Edits to a nanobody against a thioesterase domain-containing protein

The target was a thioesterase domain-containing protein from Actinomycetota.

Target sequence: MKYTSKVYVRWADLDAFGHVNNAVYLTYAELARVDWGGKEFAPKQGSSVLVEMTVAHSEVDYLLPITKFGVDYDVNLWVESIGNTSFTMAYEVTRDGVVFAKMKTVQVMIDLAKMKSRPISENERQFLSKYLEK

Starting nanobody, numbered sequentially: QVQLVESGGGLVQPGGSLRLSCAASGITLSITEYGWYRQAPGKQRELVARSISEDISAYADSVKGRFTISRDNDKSTVYLQMNSLKPEDTAVYYCNIWRADLPRGEGEDSWGQGTQVTVSS

Predicted complex (target, then binder):
């Protein structure tokens, strides 16, 4: 299934040309992912709420400039693939049925005590599989 | 203080054309973003066309190639040229103008009252 997070575009997000700065789109992806993990993974686990990860890869396709600020945009997200230690997420930034940007990120699960990648846990895998789309 | 007044709607036969106008007062269009939305009975309001940037506009798939959005800054007026009209284009059409308030870092949407377009044989 897909999840929709609302992201508020601030005036400060715009560059000197009056467009959302290209790097800020990745901040929108992160905000949406954190919202998704926080609301949907549920704090049934005190220490594993999809925060012990690092981003290993990011992609952004800039389809249309975002110039209207002070309103919410929809960030639609889903899981594209699930590996042993990593998973790929896909995102679309939309408003009024218009797609402004498409993004992908690859997250690697980290064992913070060992500073090494670790396998996705069974609970994490079940959760990610719920949002797996082609 | 922004006021938007739509005009140019009416009854038209399939295949016909209409030009909607949206007269704006209290703003300068050269620094605004604008668009047209429509709402058919029992449906939610949907985007028809809107400005994205100076040279780029977005259109609903159902109207691409038939409708054109434009503006006349000297007259503070926004237009929607509708060609090759179909019965499914029947709706109330609304003008929307968004204005930046840069000293406050805010934006404000303004909406007109709507104009009815009816396409029937």
């Amino acid at each position: 299934m897909k999840y929709t997070s609302k992201v508020y575009v601030r005036w400060a997000d715009l560059d000197a040309f009056g467009h959302v700065n290209n790097a800020v789109y990745l901040t929108y992806a992160e905000l949406a992912r954190v919202d998704w993990g926080g609301k949907e993974f549920a704090p049934k686990q005190g220490s594993s709420v999809l925060v012990e990860m690092t981003v290993a890869h990011s992609e952004v396709d800039y389809l249309l400039p975002i110039t209207k600020f002070g309103v919410d945009y929809d960030v639609n997200l889903w899981v594209e693939s699930i590996g042993n230690t990593s998973f790929t997420m896909a995102y679309e930034v939309t408003r009024d049925g218009v797609v402004f940007a498409k993004m992908k990120t690859v997250q690697v699960m980290i064992d913070l005590a060992k500073m090494k990648s670790r396998p996705i846990s069974e609970n994490e895998r079940q959760f990610l599989s719920k949002y797996l789309e082609k | 203080q922004v006021q938007l007044v739509e005009s140019g709607g009416g009854l038209v036969q399939p295949g016909g054309s209409l030009r909607l106008s949206c007269a704006a007062s209290g703003i300068t269009l050269s620094i605004t973003e604008y668009g047209w939305y429509r709402q058919a009975p029992g449906k939610q309001r949907e985007l028809v066309a809107r400005s994205i940037s100076e040279d780029i506009s977005a259109y609903a798939d159902s109207v691409k190639g038939r409708f054109t959005i434009s503006r006349d800054n000297d007259k503070s007026t926004v237009y929607l040229q509708m060609n090759s009209l179909k019965p499914e284009d029947t709706a109330v059409y609304y003008c929307n103008i968004w204005r930046a308030d840069l000293p406050r870092g805010e934006g404000e949407d303004s909406w007109g009252q709507g104009t009815q377009v009816t396409v029937s044989s």

All structures and outcomes were computed rather than measured, so any effect on binding is only a plausible estimate.

1. The first mutant was R50P/A100L. Binder R50, in CDR2, had formed a salt bridge with target D96, and A100, in CDR3, had rested against target F69. The mutant ranked far lower than its parent, the starting design, with no reliable binding mode. Proline cannot form that salt bridge, and leucine may have crowded F69.

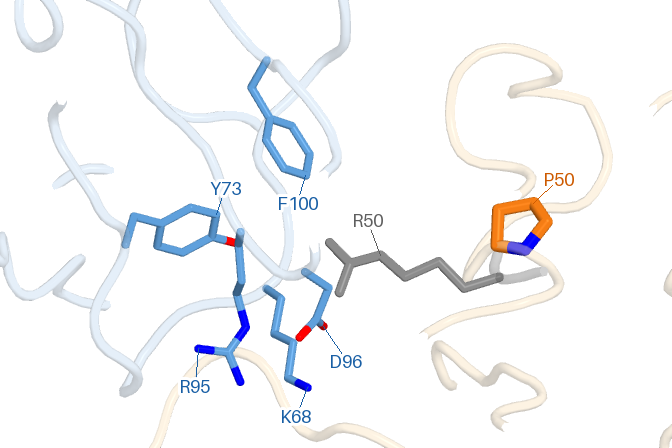
R50P overlaid on the parent's pose near target K68, R95 and D96, with the old side chain gray, the new one orange and target residues blue. Each close-up shows one of several predicted models, with close polar atoms joined by dashes; the description keeps to bonds found in a majority of the models.

2. E33N/A100M changed a CDR1 glutamate that hydrogen-bonded to target T67, along with the alanine beside target F69. It came out far behind in the prediction and could not be placed confidently. The lost charge or the extra bulk could have been responsible.

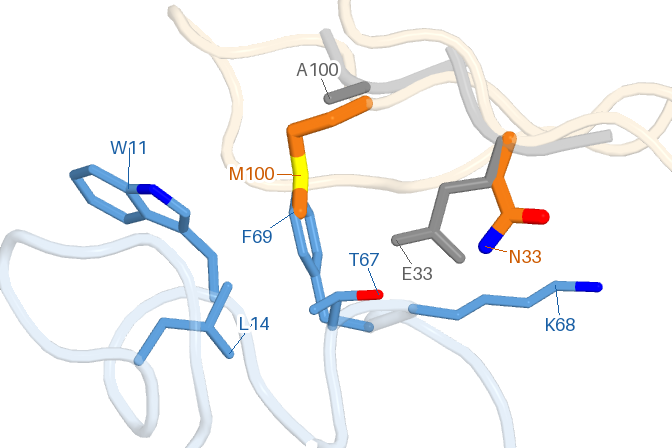
E33N/A100M overlaid on the parent's pose near target T67, K68 and F69.

3. In A58G/N96S, the CDR2 alanine had packed against target V98, while the CDR3 asparagine had grazed target K68. This mutant also ranked far lower, its position uncertain. Both edits shortened side chains, and glycine presumably gave up the methyl contact with V98.

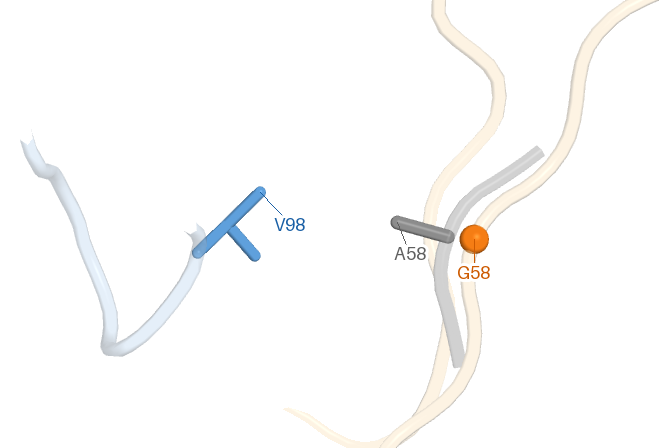
A58G overlaid on the parent's pose beside target V98.

4. W98Q/E106I replaced two CDR3 residues: a tryptophan lying against target K68 and F69, and a glutamate that only brushed F69. The mutant fell far behind, without a convincing complex. Glutamine lacks the broad ring face that probably suited those side chains, though I106 may have contributed.

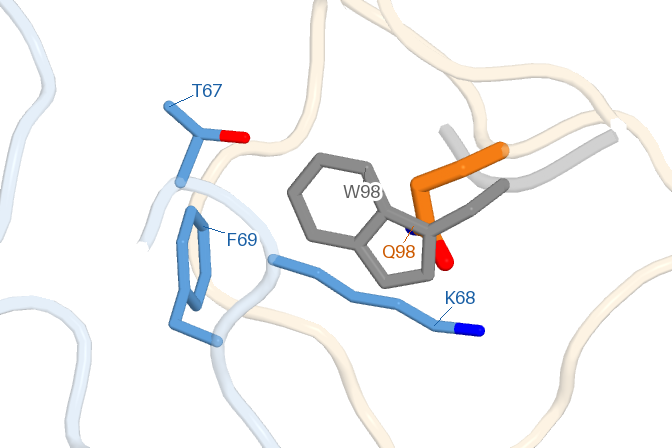
W98Q overlaid on the parent's pose near target K68 and F69.

5. W98F/G107Y changed the same tryptophan and a CDR3 glycine in marginal contact with target F69. It came out ahead and became the parent. Binder F98 kept both packing contacts and Y107 settled against F69, while binder E33 and N96 gained hydrogen bonds to target K68, E33 through that residue's backbone. Surrounding F69 with two rings plausibly helped, but neither edit was tested alone.

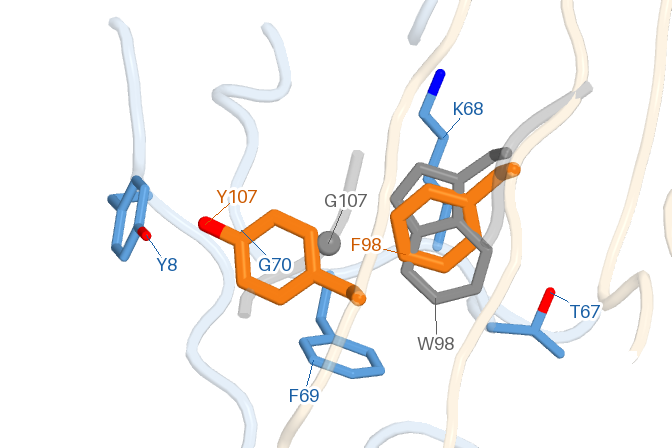
W98F/G107Y with target K68, F69 and G70.

6. I31P/T32I altered two CDR1 residues that had no lasting contact with the target. The mutant ranked far lower and had no dependable pose, so the parent stayed. The contacts did not explain this; proline may have changed the loop's shape.

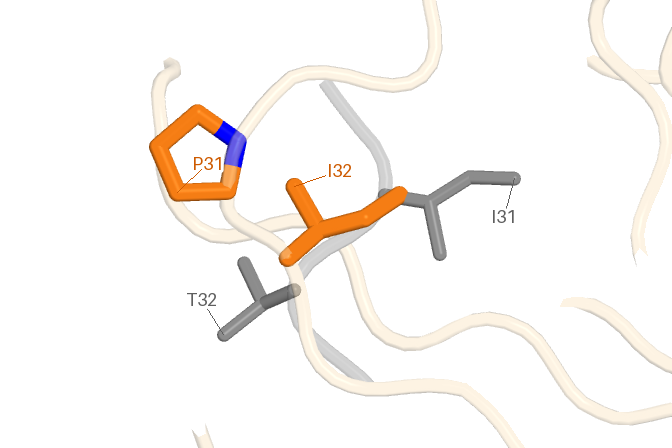
I31P/T32I, with no target residue near enough to be drawn.

7. S53K/G105V enlarged a CDR2 serine that skimmed target P65 and a CDR3 glycine that skimmed target W11. It ranked lower and was dropped. Yet binder K53 packed against target H19 and P65, V105 against W11, and L102 against L14. Additional contacts thus did not ensure a better prediction, and the cost was not evident from them.

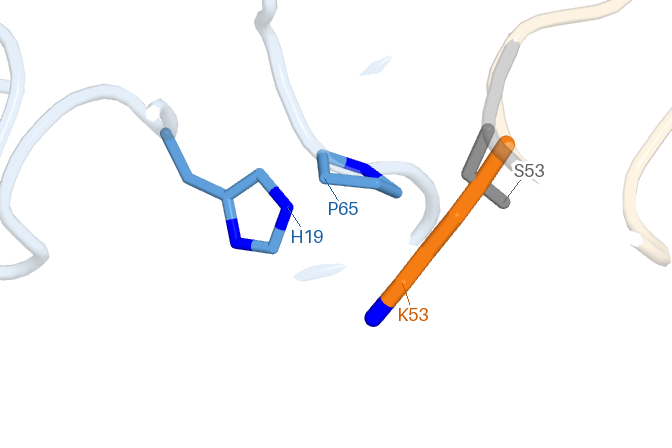
S53K beside target H19 and P65.

8. L29Y/I31P/T32I changed three CDR1 residues, none in steady contact with the target. The prediction put it ahead, and it became the parent. Binder I32 now packed against target T67, I56 met target P65, and R50 hydrogen-bonded to the backbone of target R95 and no longer sat close to the like-charged K68. Binder E33 lost its hydrogen bonds to T67 and K68. Only L29Y separated this mutant from the sixth, so it made the difference in this setting. Since Y29 made no steady target contact, it may have acted through the loop's conformation.

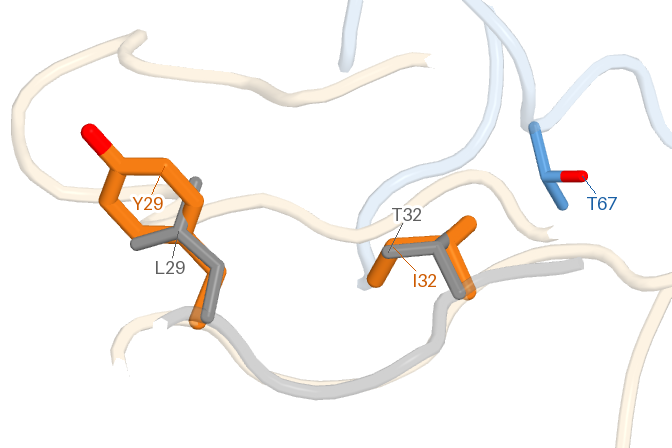
L29Y and T32I with target T67.

9. E33L/F98Y edited two binder residues lying against target K68; E33 also formed a salt bridge with target R95, and F98 also touched target F69. The mutant ranked far lower, with no trustworthy placement. Leucine removed an acid from a basic patch, and tyrosine may have put its hydroxyl in an unsuitable spot.

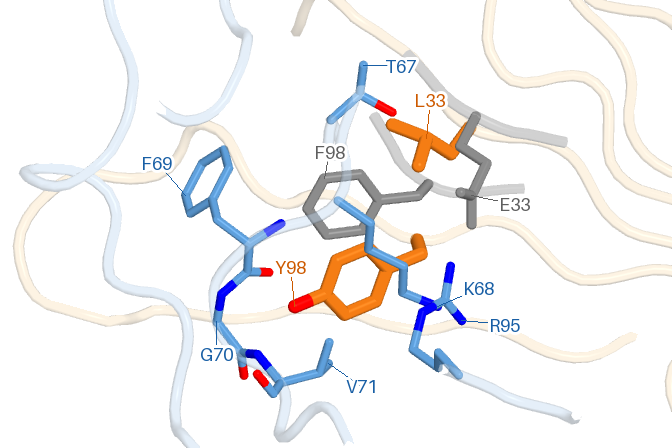
E33L/F98Y overlaid on the parent's pose near target K68, F69 and R95.

10. In R50K/P103G, the arginine had paired with target D96 and bonded to the backbone of target R95, while the CDR3 proline had lightly touched target W11. This mutant ranked higher and was carried forward. Binder K50 kept the D96 salt bridge, still near the positive R95, and G103 stayed at the edge of W11. The backbone bond disappeared, as did binder E33's salt bridge with R95, so the contacts did not explain the gain. A slimmer cation or a more flexible loop may have fitted better.

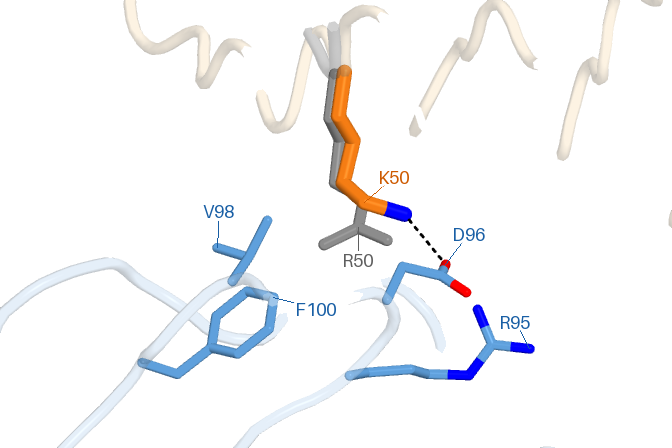
R50K with target R95, D96, V98 and F100.

11. E33I/G105F replaced the glutamate resting on target K68 and a glycine grazing target W11 and F69. It came out far behind, and no binding mode was clear. Like both earlier edits at binder position 33, it removed the negative charge, although F105 could also have been too bulky.

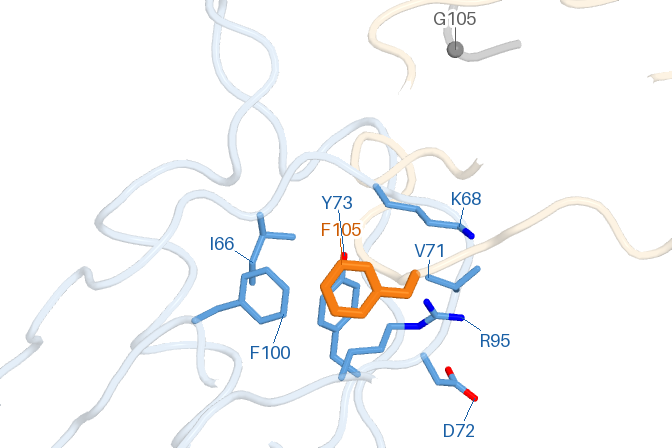
G105F overlaid on the parent's pose, with target residues including I66, K68 and R95.

12. I32T/G103P/Y107G restored three starting residues. Binder I32 had packed against target T67, G103 had brushed W11, and Y107 had covered F69 and G70. The mutant ranked far lower. T32 and P103 made no steady contact, and G107 scarcely reached F69. Binder K50 lost its salt bridge with target D96 and approached the like-charged K68, while I52 lost its packing and backbone hydrogen bond with target T67. Binder E33 regained a hydrogen bond to T67, but the three reversions together appeared to loosen the wider interface.

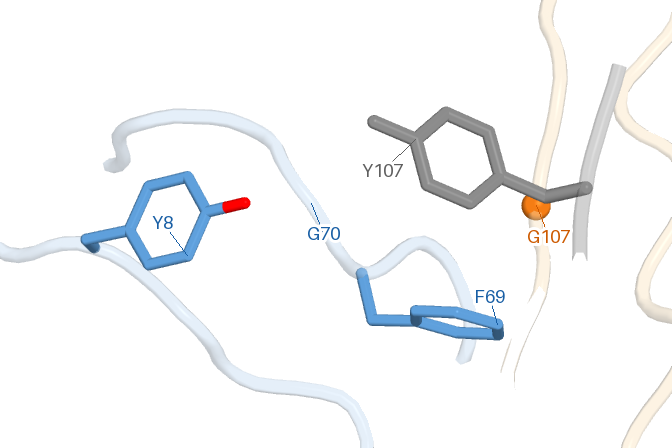
Y107G beside target Y8, F69 and G70.

13. F98S/A100S put serines in place of two binder residues packed against target F69, the first also against K68. It fell far behind the parent and could not be positioned reliably. Small polar side chains were probably a poor match for the nonpolar ring of F69.

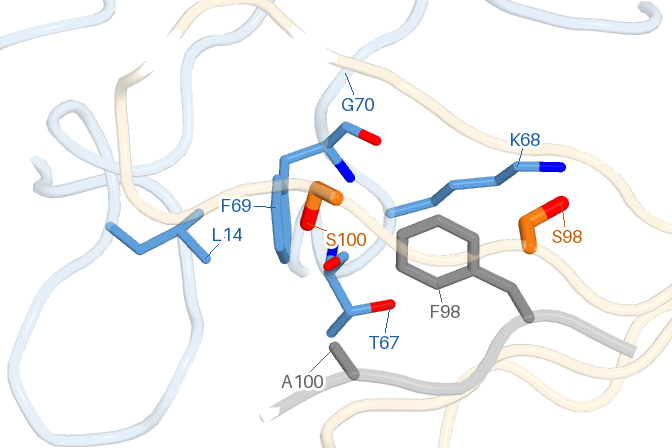
F98S/A100S overlaid on the parent's pose near target K68 and F69.

14. F98I/L102I changed that phenylalanine and a CDR3 leucine that packed against target F69 and hydrogen-bonded through its backbone to target W11. The prediction ranked it far lower and gave no firm pose. Both sites stayed hydrophobic, which suggested that side-chain shape mattered too.

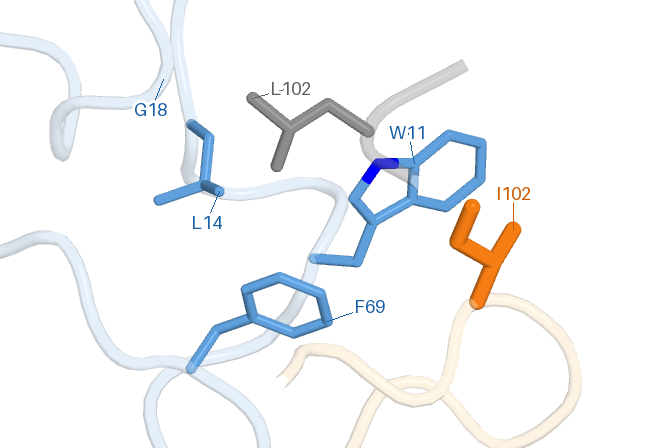
L102I overlaid on the parent's pose near target W11, L14 and F69.

15. F98I/E106Y again replaced the ring on target K68 and F69, this time with an edit to the glutamate at the margin of F69. It came out far behind, its placement unresolved. F98I was shared with the previous mutant, making the lost ring a likely, though unisolated, cause.

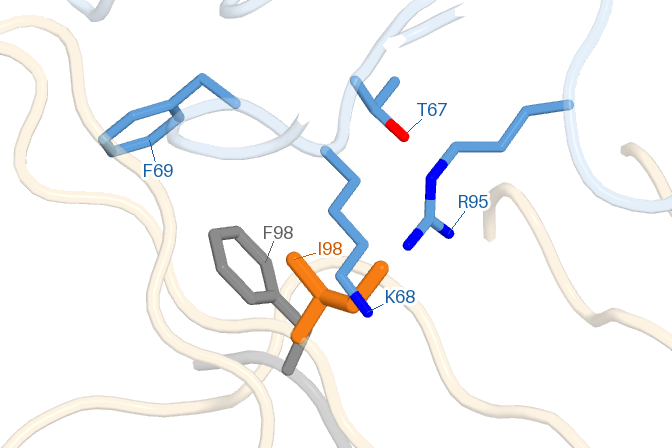
F98I overlaid on the parent's pose near target K68 and F69.

16. N96P/R104Q changed the binder asparagine that hydrogen-bonded to target K68 and a CDR3 arginine that just reached target W11. It ranked far lower, with no credible complex. Proline has no polar side chain to make that bond and may have distorted the base of CDR3; the part played by Q104 was unknown.

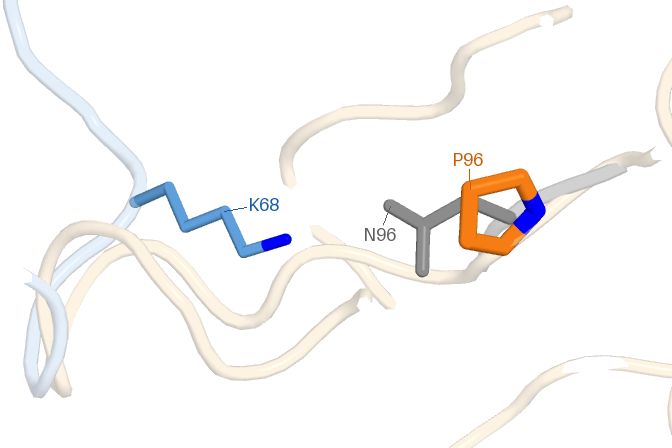
N96P overlaid on the parent's pose beside target K68.

The best design was the tenth mutant, carrying L29Y/I31P/T32I/R50K/W98F/P103G/G107Y. It ranked far higher than the start and had a confidently predicted interface.

Final sequence: QVQLVESGGGLVQPGGSLRLSCAASGITYSPIEYGWYRQAPGKQRELVAKSISEDISAYADSVKGRFTISRDNDKSTVYLQMNSLKPEDTAVYYCNIFRADLGRGEYEDSWGQGTQVTVSS

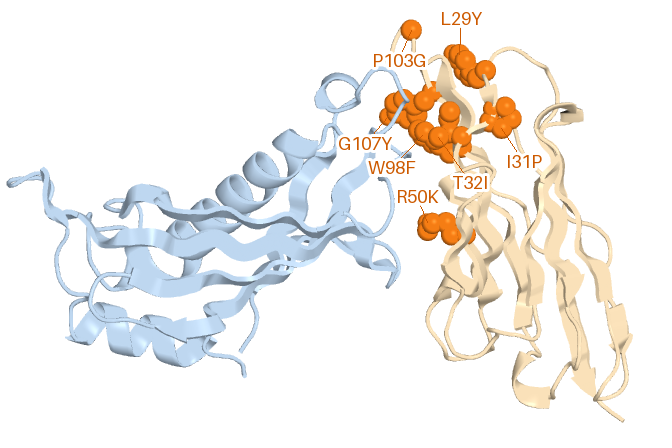
The final complex, with the target pale blue, the binder pale orange and the changed side chains as orange spheres.

The predictions favored a binder that enclosed target F69 with nonpolar surfaces: phenylalanine at 98, alanine at 100, leucine at 102 and tyrosine at 107. Target K68 was met by binder F98 and E33, a hydrogen bond from N96 and a salt bridge from D109. Target D96 took a positive partner at binder position 50, lysine in the best design, supported by framework Y37 and L47. Aliphatic binder residues I32, I52, I56 and A58 covered target L64, P65, T67, V98 and F100. Binder Y29 was favored alongside P31 and I32, despite making no steady target contact.

Because edits always came in groups, what to avoid was less certain. The predictions disfavored mutants that lost the acid at binder position 33, put a nonaromatic residue or tyrosine at 98, replaced A58, N96 or A100, placed proline at 50, or added bulk at 105.